# Fitting a minibinder to a bacterial YciI family protein

The surface this binder covers on its target, a bacterial YciI family protein, runs along a methionine-bearing helix, over the loop leading into it and onto neighbouring strands. The 83-residue minibinder meets it with two helices and a long loop. All structures and outcomes here are computed, so each verdict reflects a prediction and no measured affinity.

Target sequence: MKYMFLLFNEASGVDAPPEEMAAEMQKWVKFQEDAEKRATLVSGEALEPPPTATTVSVRGGELILTDGPFIDTKEQLGGFYVFDCTDLDQAIGIARMIPWAPTGHIEVRPVWNPPGME

Starting binder: GETPKEKRERVLEEFDEVLEEWRRAARRLKELIEEAGGNEEVDTEEARRLRRRMRRLYRRLRRLFMQVAGVWLKPEDNLPWIR

The predicted pose of the binder on its target:
């Protein structure tokens, strides 16, 4: 079963000199190595920071564009993973290993699997 | 196609190479600062070239980080540790 992992943290995050960035990179590598022992990483992407977002809606046939994310909160979406897990307990076990879990929030949501036609 | 593990290994190798290039430039800039009596704002042609190279290398490191980490780092409009 596929689960979406939405990673949230404060947008005023770490201003990282290269040596600190390297140390942070190692935490993410270890997470992925440990997670891949338990489940299959299907996909994942880092998003550009929230100021690069454009919010789009259509109202009465009118296109409405707003700079920034739709939800303007203290914690902002930074990226996502999709893992193929056996169940929610395994997905939670993966989420707790994510380096942002101690300082931010990880939203775990099952991806809808439509019933097979056969 | 390239698996997530294969991508991670390729990106890490490039990250380490770029980091070492950044370290070399940083060491050379530190030497120039010492030759200038500790003036961290030394403004020779070589110091300006090194700072530009270090900024380019930093942007590359950030892009490589984002390919592995699945999250961003804070955007760096100004790099205060390299001026």
């Amino acid at each position: 079963m596929k689960y979406m992992f939405l990673l949230f943290n404060e947008a005023s995050g770490v201003d990282a000199p290269p040596e600190e960035m390297a140390a942070e990179m190692q935490k993410w590598v270890k997470f992925q190595e440990d997670a891949e022992k338990r489940a299959t990483l299907v996909s994942g992407e880092a998003l550009e920071p929230p100021p690069t977002a454009t919010t789009v809606s259509v109202r009465g046939g009118e296109l409405i564009l707003t700079d920034g994310p739709f939800i303007d909160t203290k914690e902002q979406l930074g990226g996502f993973y999709v893992f193929d897990c056996t169940d929610l307990d395994q997905a939670i076990g993966i989420a707790r290993m994510i380096p942002w879990a101690p300082t931010g929030h990880i939203e775990v949501r099952p991806v809808w699997n439509p019933p097979g036609m056969e | 196609g390239e698996t997530p593990k294969e991508k991670r290994e390729r990106v890490l190798e490039e990250f380490d190479e770029v980091l070492e290039e950044w370290r070399r430039a940083a060491r050379r800039l530190k030497e120039l600062i010492e030759e200038a009596g500790g003036n961290e704002e030394v403004d020779t042609e070589e110091a300006r070239r090194l700072r530009r190279r270090m900024r380019r290398l930093y942007r590359r490191l950030r892009r490589l980080f984002m390919q592995v980490a699945g999250v961003w780092l804070k955007p760096e409009d100004n790099l205060p540790w390299i001026r």

Each variant is made from, and compared with, the best design so far, called the template. Mutations are always in the binder.

## The loop and the ends of the chain

What happens with phenylalanine in place of Trp72, in the loop?

Result: Predicted binding is improved, and this variant becomes the template. The smaller ring stays against the target's Ala11, Pro50 and Trp100, gives up Leu77 and reaches Asn9 and Glu10, while its backbone hydrogen-bonds to Val14. It may simply fit better. Elsewhere, binder Lys7 gains a salt bridge to target Glu45.

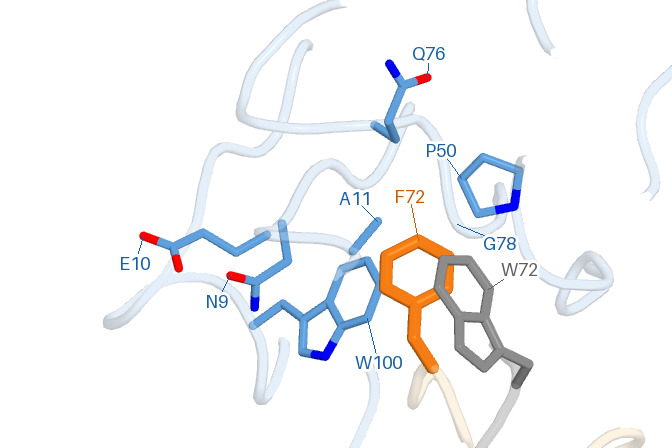
Phenylalanine (orange) in place of Trp72 (gray, old binder overlaid on the new pose), with target residues including Asn9, Pro50 and Trp100 in blue. Each close-up shows one of several predicted models, with close polar atoms joined by dashes; the text counts only contacts that most of the models share.

How does the design fare with methionine in place of Pro4 and histidine in place of Trp81?

Result: The modelled interface deteriorates. Met4, in the first helix, extends from target Leu41 to Ser43 and Gly44. In the loop, however, tryptophan covers target Asp15 through Pro18, whereas histidine touches only Pro17. That lost coverage may outweigh the gain.

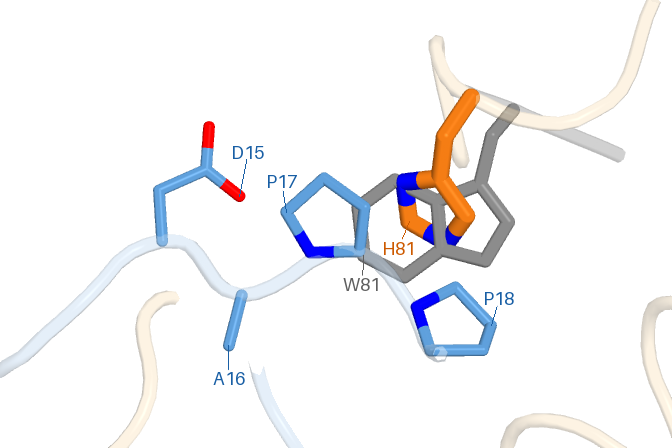
Histidine in place of Trp81, beside target Asp15 through Pro18.

What about serine in place of Ala69, in the loop?

Result: This mutation is expected to hurt. Serine still rests on target Trp28 and adds a backbone hydrogen bond to target Tyr81, but binder Gly70 loses its bond to target Trp100. A polar hydroxyl may suit these aromatic surroundings poorly.

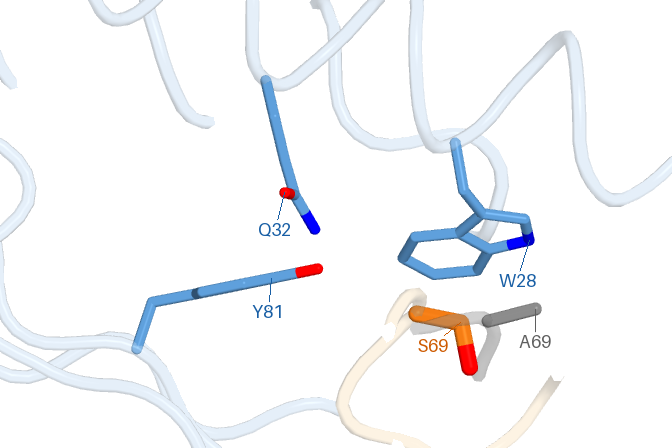
Serine in place of Ala69, with target Trp28, Gln32 and Tyr81.

## The helices and the loop around position 72

What follows from isoleucine in place of Tyr58 and methionine in place of Phe65, both in the second helix?

Result: Predicted binding is sharply reduced. Isoleucine keeps target Pro18 but loses Met21, and has no hydroxyl to bond with the Ala16 backbone. Met65 retains the old ring's partners, so suspicion falls on position 58, although neither mutation is tested alone.

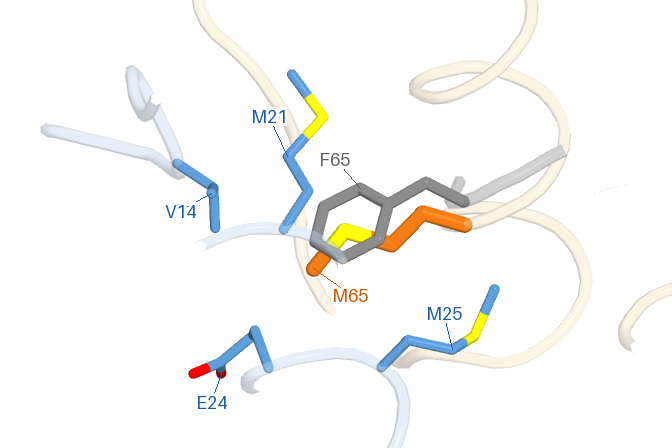
Methionine in place of Phe65, near target Met21, Glu24 and Met25.

What does isoleucine do in place of Phe72?

Result: The variant is expected to be a weaker binder. Isoleucine occupies the same site but lets go of target Asn9, Glu10 and Pro49, along with the backbone bond to Val14. A short, branched side chain probably fills this space less well than a flat ring.

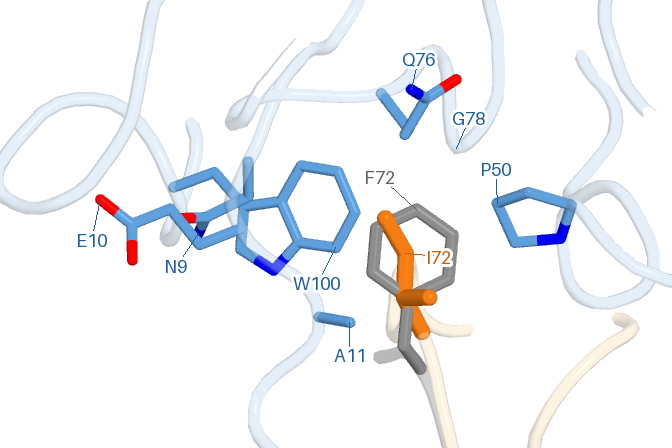
Isoleucine in place of Phe72, among target Asn9, Glu10, Pro50 and Trp100.

How do threonine in place of Pro4, valine in place of Arg23 and tyrosine in place of Asn78 work together?

Result: The modelled interface deteriorates badly, and the binder shifts position. Its first helix loses the contact with target Leu41 and the salt bridges to target Glu19 and Glu45, made by Arg23 and Lys7. In the loop, Tyr78 newly touches target Ala16. The blame cannot be divided among the mutations.

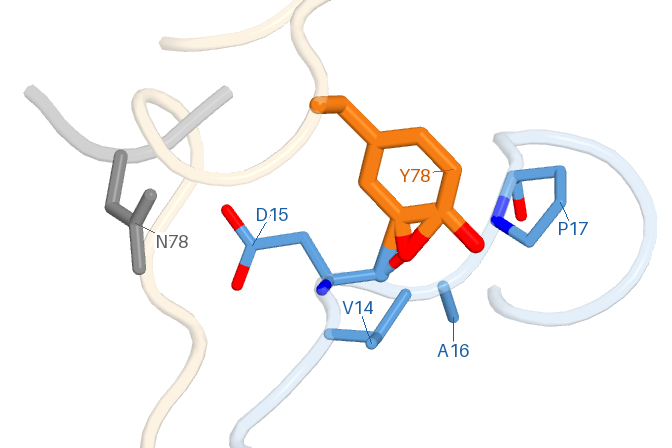
Tyrosine in place of Asn78, near target Val14 through Pro17, with the old binder overlaid on the new pose.

What happens with leucine in place of Lys7, in the first helix?

Result: This is expected to hurt a great deal. Leucine cannot form lysine's salt bridge to target Glu45 and finds no lasting partner, while binder Pro4 leaves target Leu41. The charge pair plausibly anchors this end of the helix.

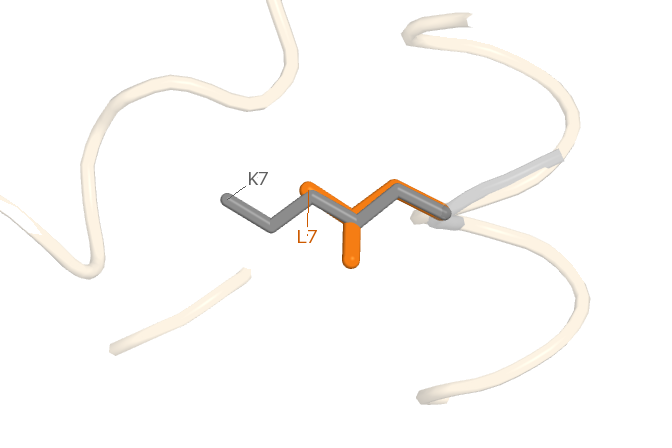
Leucine in place of Lys7, with the old binder overlaid on the new pose and no target residue near enough to draw.

And leucine in place of Phe15, further along that helix?

Result: Predicted binding is reduced. Phenylalanine spans Met21, Ala22 and Met25 on the target helix, while leucine misses Met21. Both are hydrophobic, so reach is the likely difference.

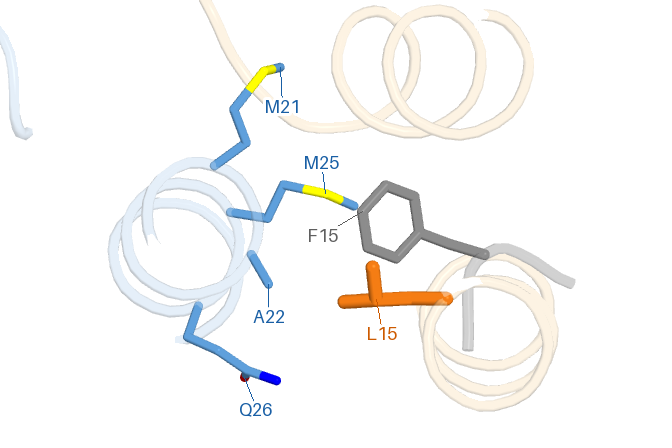
Leucine in place of Phe15, facing target Met21, Ala22 and Met25.

How does the loop take arginine in place of Phe72 and tyrosine in place of Leu73?

Result: A weaker binder is expected. Arginine only grazes the site that phenylalanine fills, and Tyr73, like the leucine before it, makes glancing contacts. A new salt bridge from binder Arg62 to target Asp15 apparently cannot make up for the lost packing.

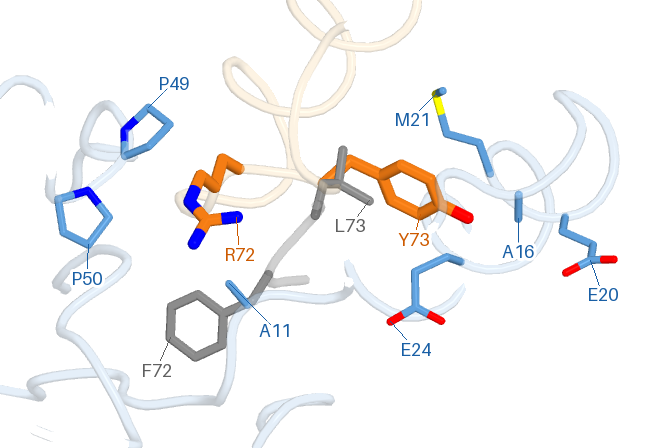
Arginine in place of Phe72 and tyrosine in place of Leu73, near target Ala11, Met21 and Pro50, with the old binder overlaid on the new pose.

What about isoleucine in place of Leu61 and phenylalanine in place of Leu64, in the second helix?

Result: Predicted binding is greatly reduced. Ile61 keeps target Pro18 and adds Met21, while position 64 still only brushes target Met25. Elsewhere, binder Phe15 loses target Met21 and binder Gly70 its bond to target Trp100, but the contacts do not readily explain so large a drop.

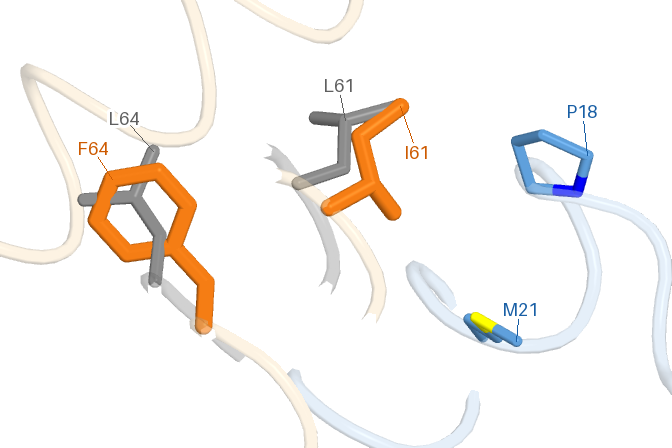
Isoleucine in place of Leu61 and phenylalanine in place of Leu64, with target Pro18 and Met21.

What comes of arginine in place of Lys7, tyrosine in place of Phe65 and proline in place of Gly70?

Result: The modelled interface improves, and all three mutations enter the template. Arg7 preserves the salt bridge to target Glu45 and adds a hydrogen bond to the Gly44 backbone. Tyr65 keeps target Met21, Glu24 and Met25. Pro70 trades glycine's backbone bond to target Trp100 for packing against Trp28 and Trp100, and may also stiffen the loop. The credit belongs to the set.

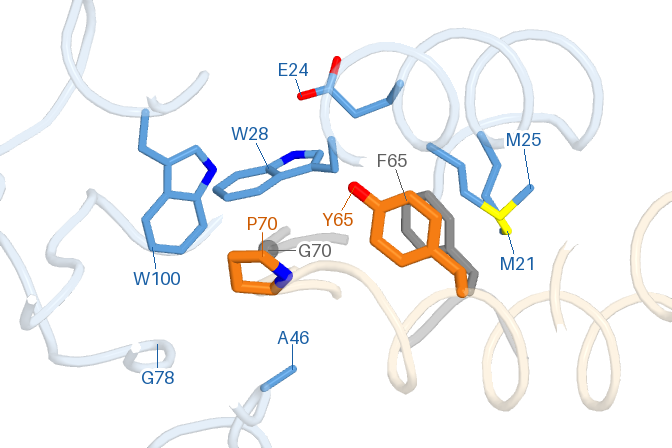
Tyrosine in place of Phe65 and proline in place of Gly70, with target Met21, Met25, Trp28 and Trp100.

How does this template respond to phenylalanine in place of Leu12, proline in place of Val71 and alanine in place of Phe72?

Result: Together they are expected to hurt. In the first helix, position 12 exchanges target Val29 for Met25 and Gln26. Pro71 picks up target Leu47 and Pro49, where valine only skims Trp100. Alanine leaves the phenylalanine site largely empty, a likely source of the loss.

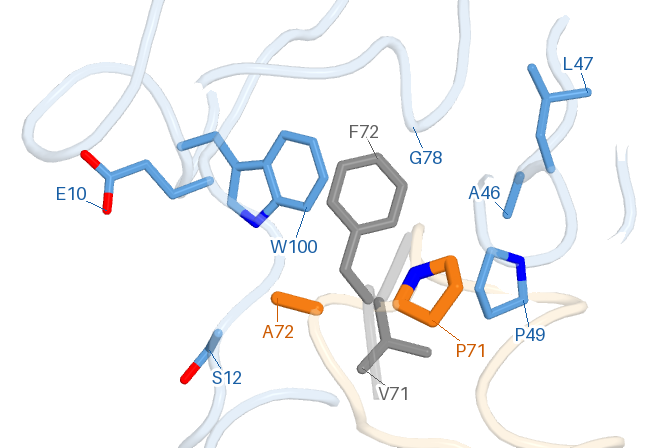
Alanine in place of Phe72 and proline in place of Val71, near target Leu47, Pro49 and Trp100.

## The loop, its tail and the second helix

What happens with aspartate in place of Lys74 and alanine in place of Trp81?

Result: The variant is expected to be a much weaker binder. Asp74 touches target Gly13 as lysine does, but Ala81 abandons the whole stretch from target Asp15 to Pro18. The missing ring is the visible suspect, though the charge reversal could contribute.

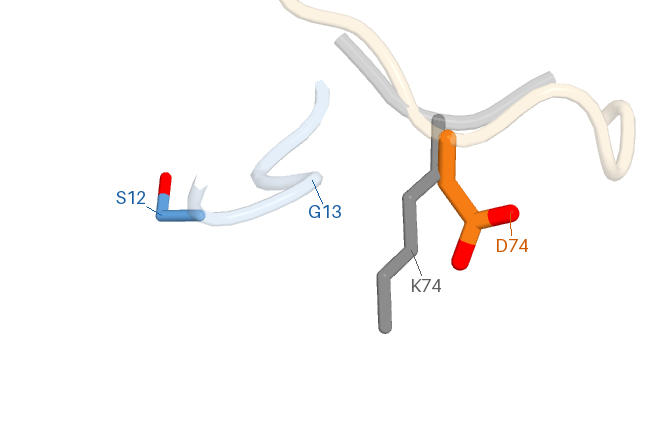
Aspartate in place of Lys74, beside target Ser12 and Gly13.

What about aspartate in place of Pro75 and phenylalanine in place of Trp81?

Result: The pair is expected to help, and both join the template. Phe81 lies against target Ala16, Pro17 and Pro18, while binder Pro80 takes over the contact with target Asp15. Position 75 has no stable partner before or after, and the contacts leave the gain largely unexplained.

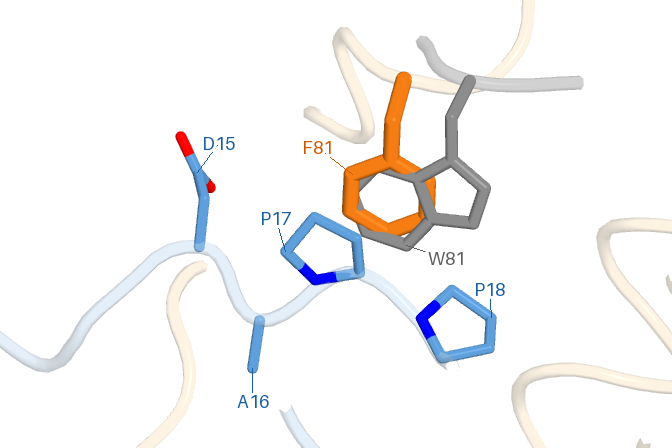
Phenylalanine in place of Trp81, alongside target Asp15 through Pro18.

What does asparagine do in place of Phe81?

Result: Predicted binding is reduced. The small polar side chain loses target Ala16, Pro17 and Pro18, with no other contact changing. Aromatic rings often stack well on prolines, and this single mutation suggests that such packing matters here.

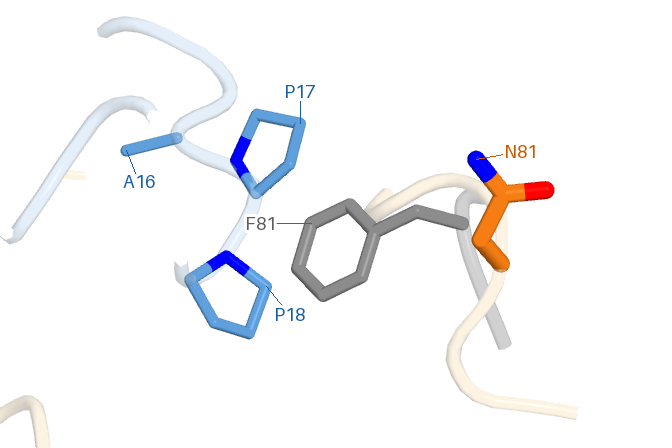
Asparagine in place of Phe81, with target Ala16, Pro17 and Pro18.

How does glutamate fare in place of Pro70?

Result: The modelled interface deteriorates severely. Glutamate keeps target Trp28 and Trp100, swaps Gly78 for Leu7 and Ala46, and hydrogen-bonds to the Gly79 backbone. Yet binder Phe72 and Lys74 both lose their backbone bonds to target Val14. Putting a charge in a hydrophobic site and loosening the loop may cost more than the new contacts return.

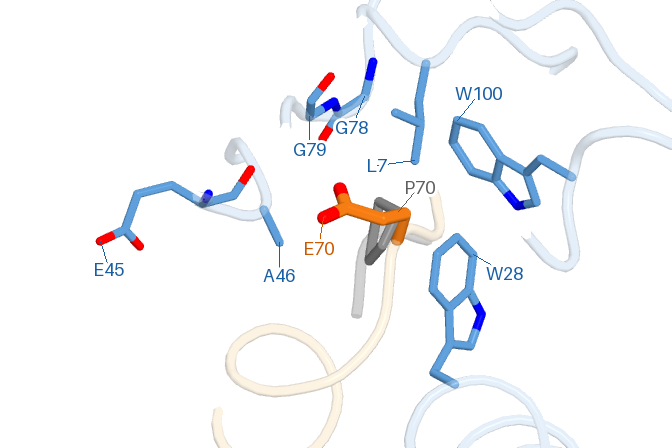
Glutamate in place of Pro70, among target Leu7, Trp28, Gly79 and Trp100.

What follows from leucine in place of Phe72 and arginine in place of Phe81?

Result: This combination is expected to hurt. Leucine keeps the ring's packing partners, though its backbone bond moves from target Val14 to Ser12, and binder Lys74 also loses Val14. Arg81 no longer holds target Ala16 through Pro18, which may account for part of the decline.

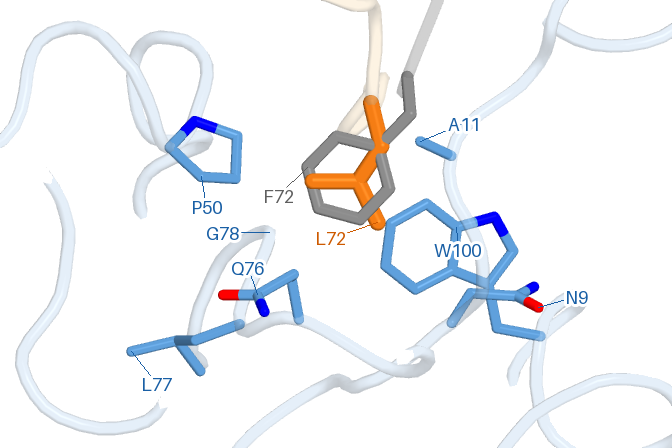
Leucine in place of Phe72, with target Asn9, Ala11, Pro50 and Trp100.

What happens with leucine in place of Tyr65 and leucine in place of Lys74?

Result: Predicted binding is reduced. Leu65 still meets target Met21, Glu24 and Met25. Leu74 stays against target Gly13 and Val14 but loses the backbone bond to Val14. Either that bond or the ring at 65 could be what is missed.

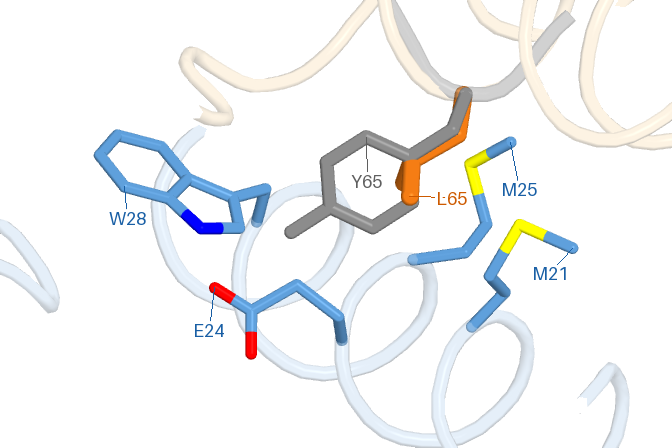
Leucine in place of Tyr65, facing target Met21, Glu24, Met25 and Trp28.

## The whole interface

The best design carries Arg7, Tyr65, Pro70, Phe72, Asp75 and Phe81. Its predicted binding is greatly improved over the start, and its interface is modelled with confidence.

Final binder: GETPKERRERVLEEFDEVLEEWRRAARRLKELIEEAGGNEEVDTEEARRLRRRMRRLYRRLRRLYMQVAPVFLKDEDNLPFIR

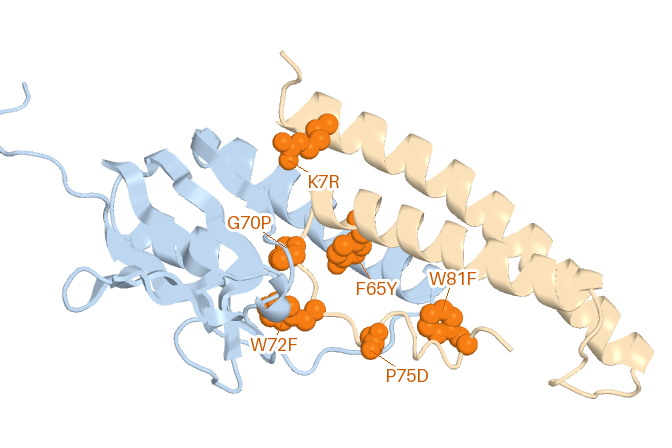
The final complex, with the target pale blue, the binder pale orange and side chains that differ from the start as orange spheres.

In the binder's loop, the predictions favor rings: phenylalanine at 72 against target Ala11, Pro50 and Trp100, proline at 70 against target Trp28 and Trp100, and phenylalanine at 81 over target Pro17 and Pro18. Backbone bonds from positions 72 and 74 to target Val14 accompany this arrangement.

On the helices, they favor a positive side chain at 7 opposite target Glu45, and phenylalanine at 15 across target Met21 and Met25. Keeping Arg23, Tyr58, the leucines at 61 and 64 and an aromatic ring at 65 also looks prudent, though that evidence comes from combined mutations.

The predictions argue against removing the charge at 7, placing serine at 69 or glutamate at 70, and putting small or polar side chains at 72 or 81. They favor fit over sheer size: at 72, phenylalanine outperforms both the larger tryptophan and the smaller isoleucine.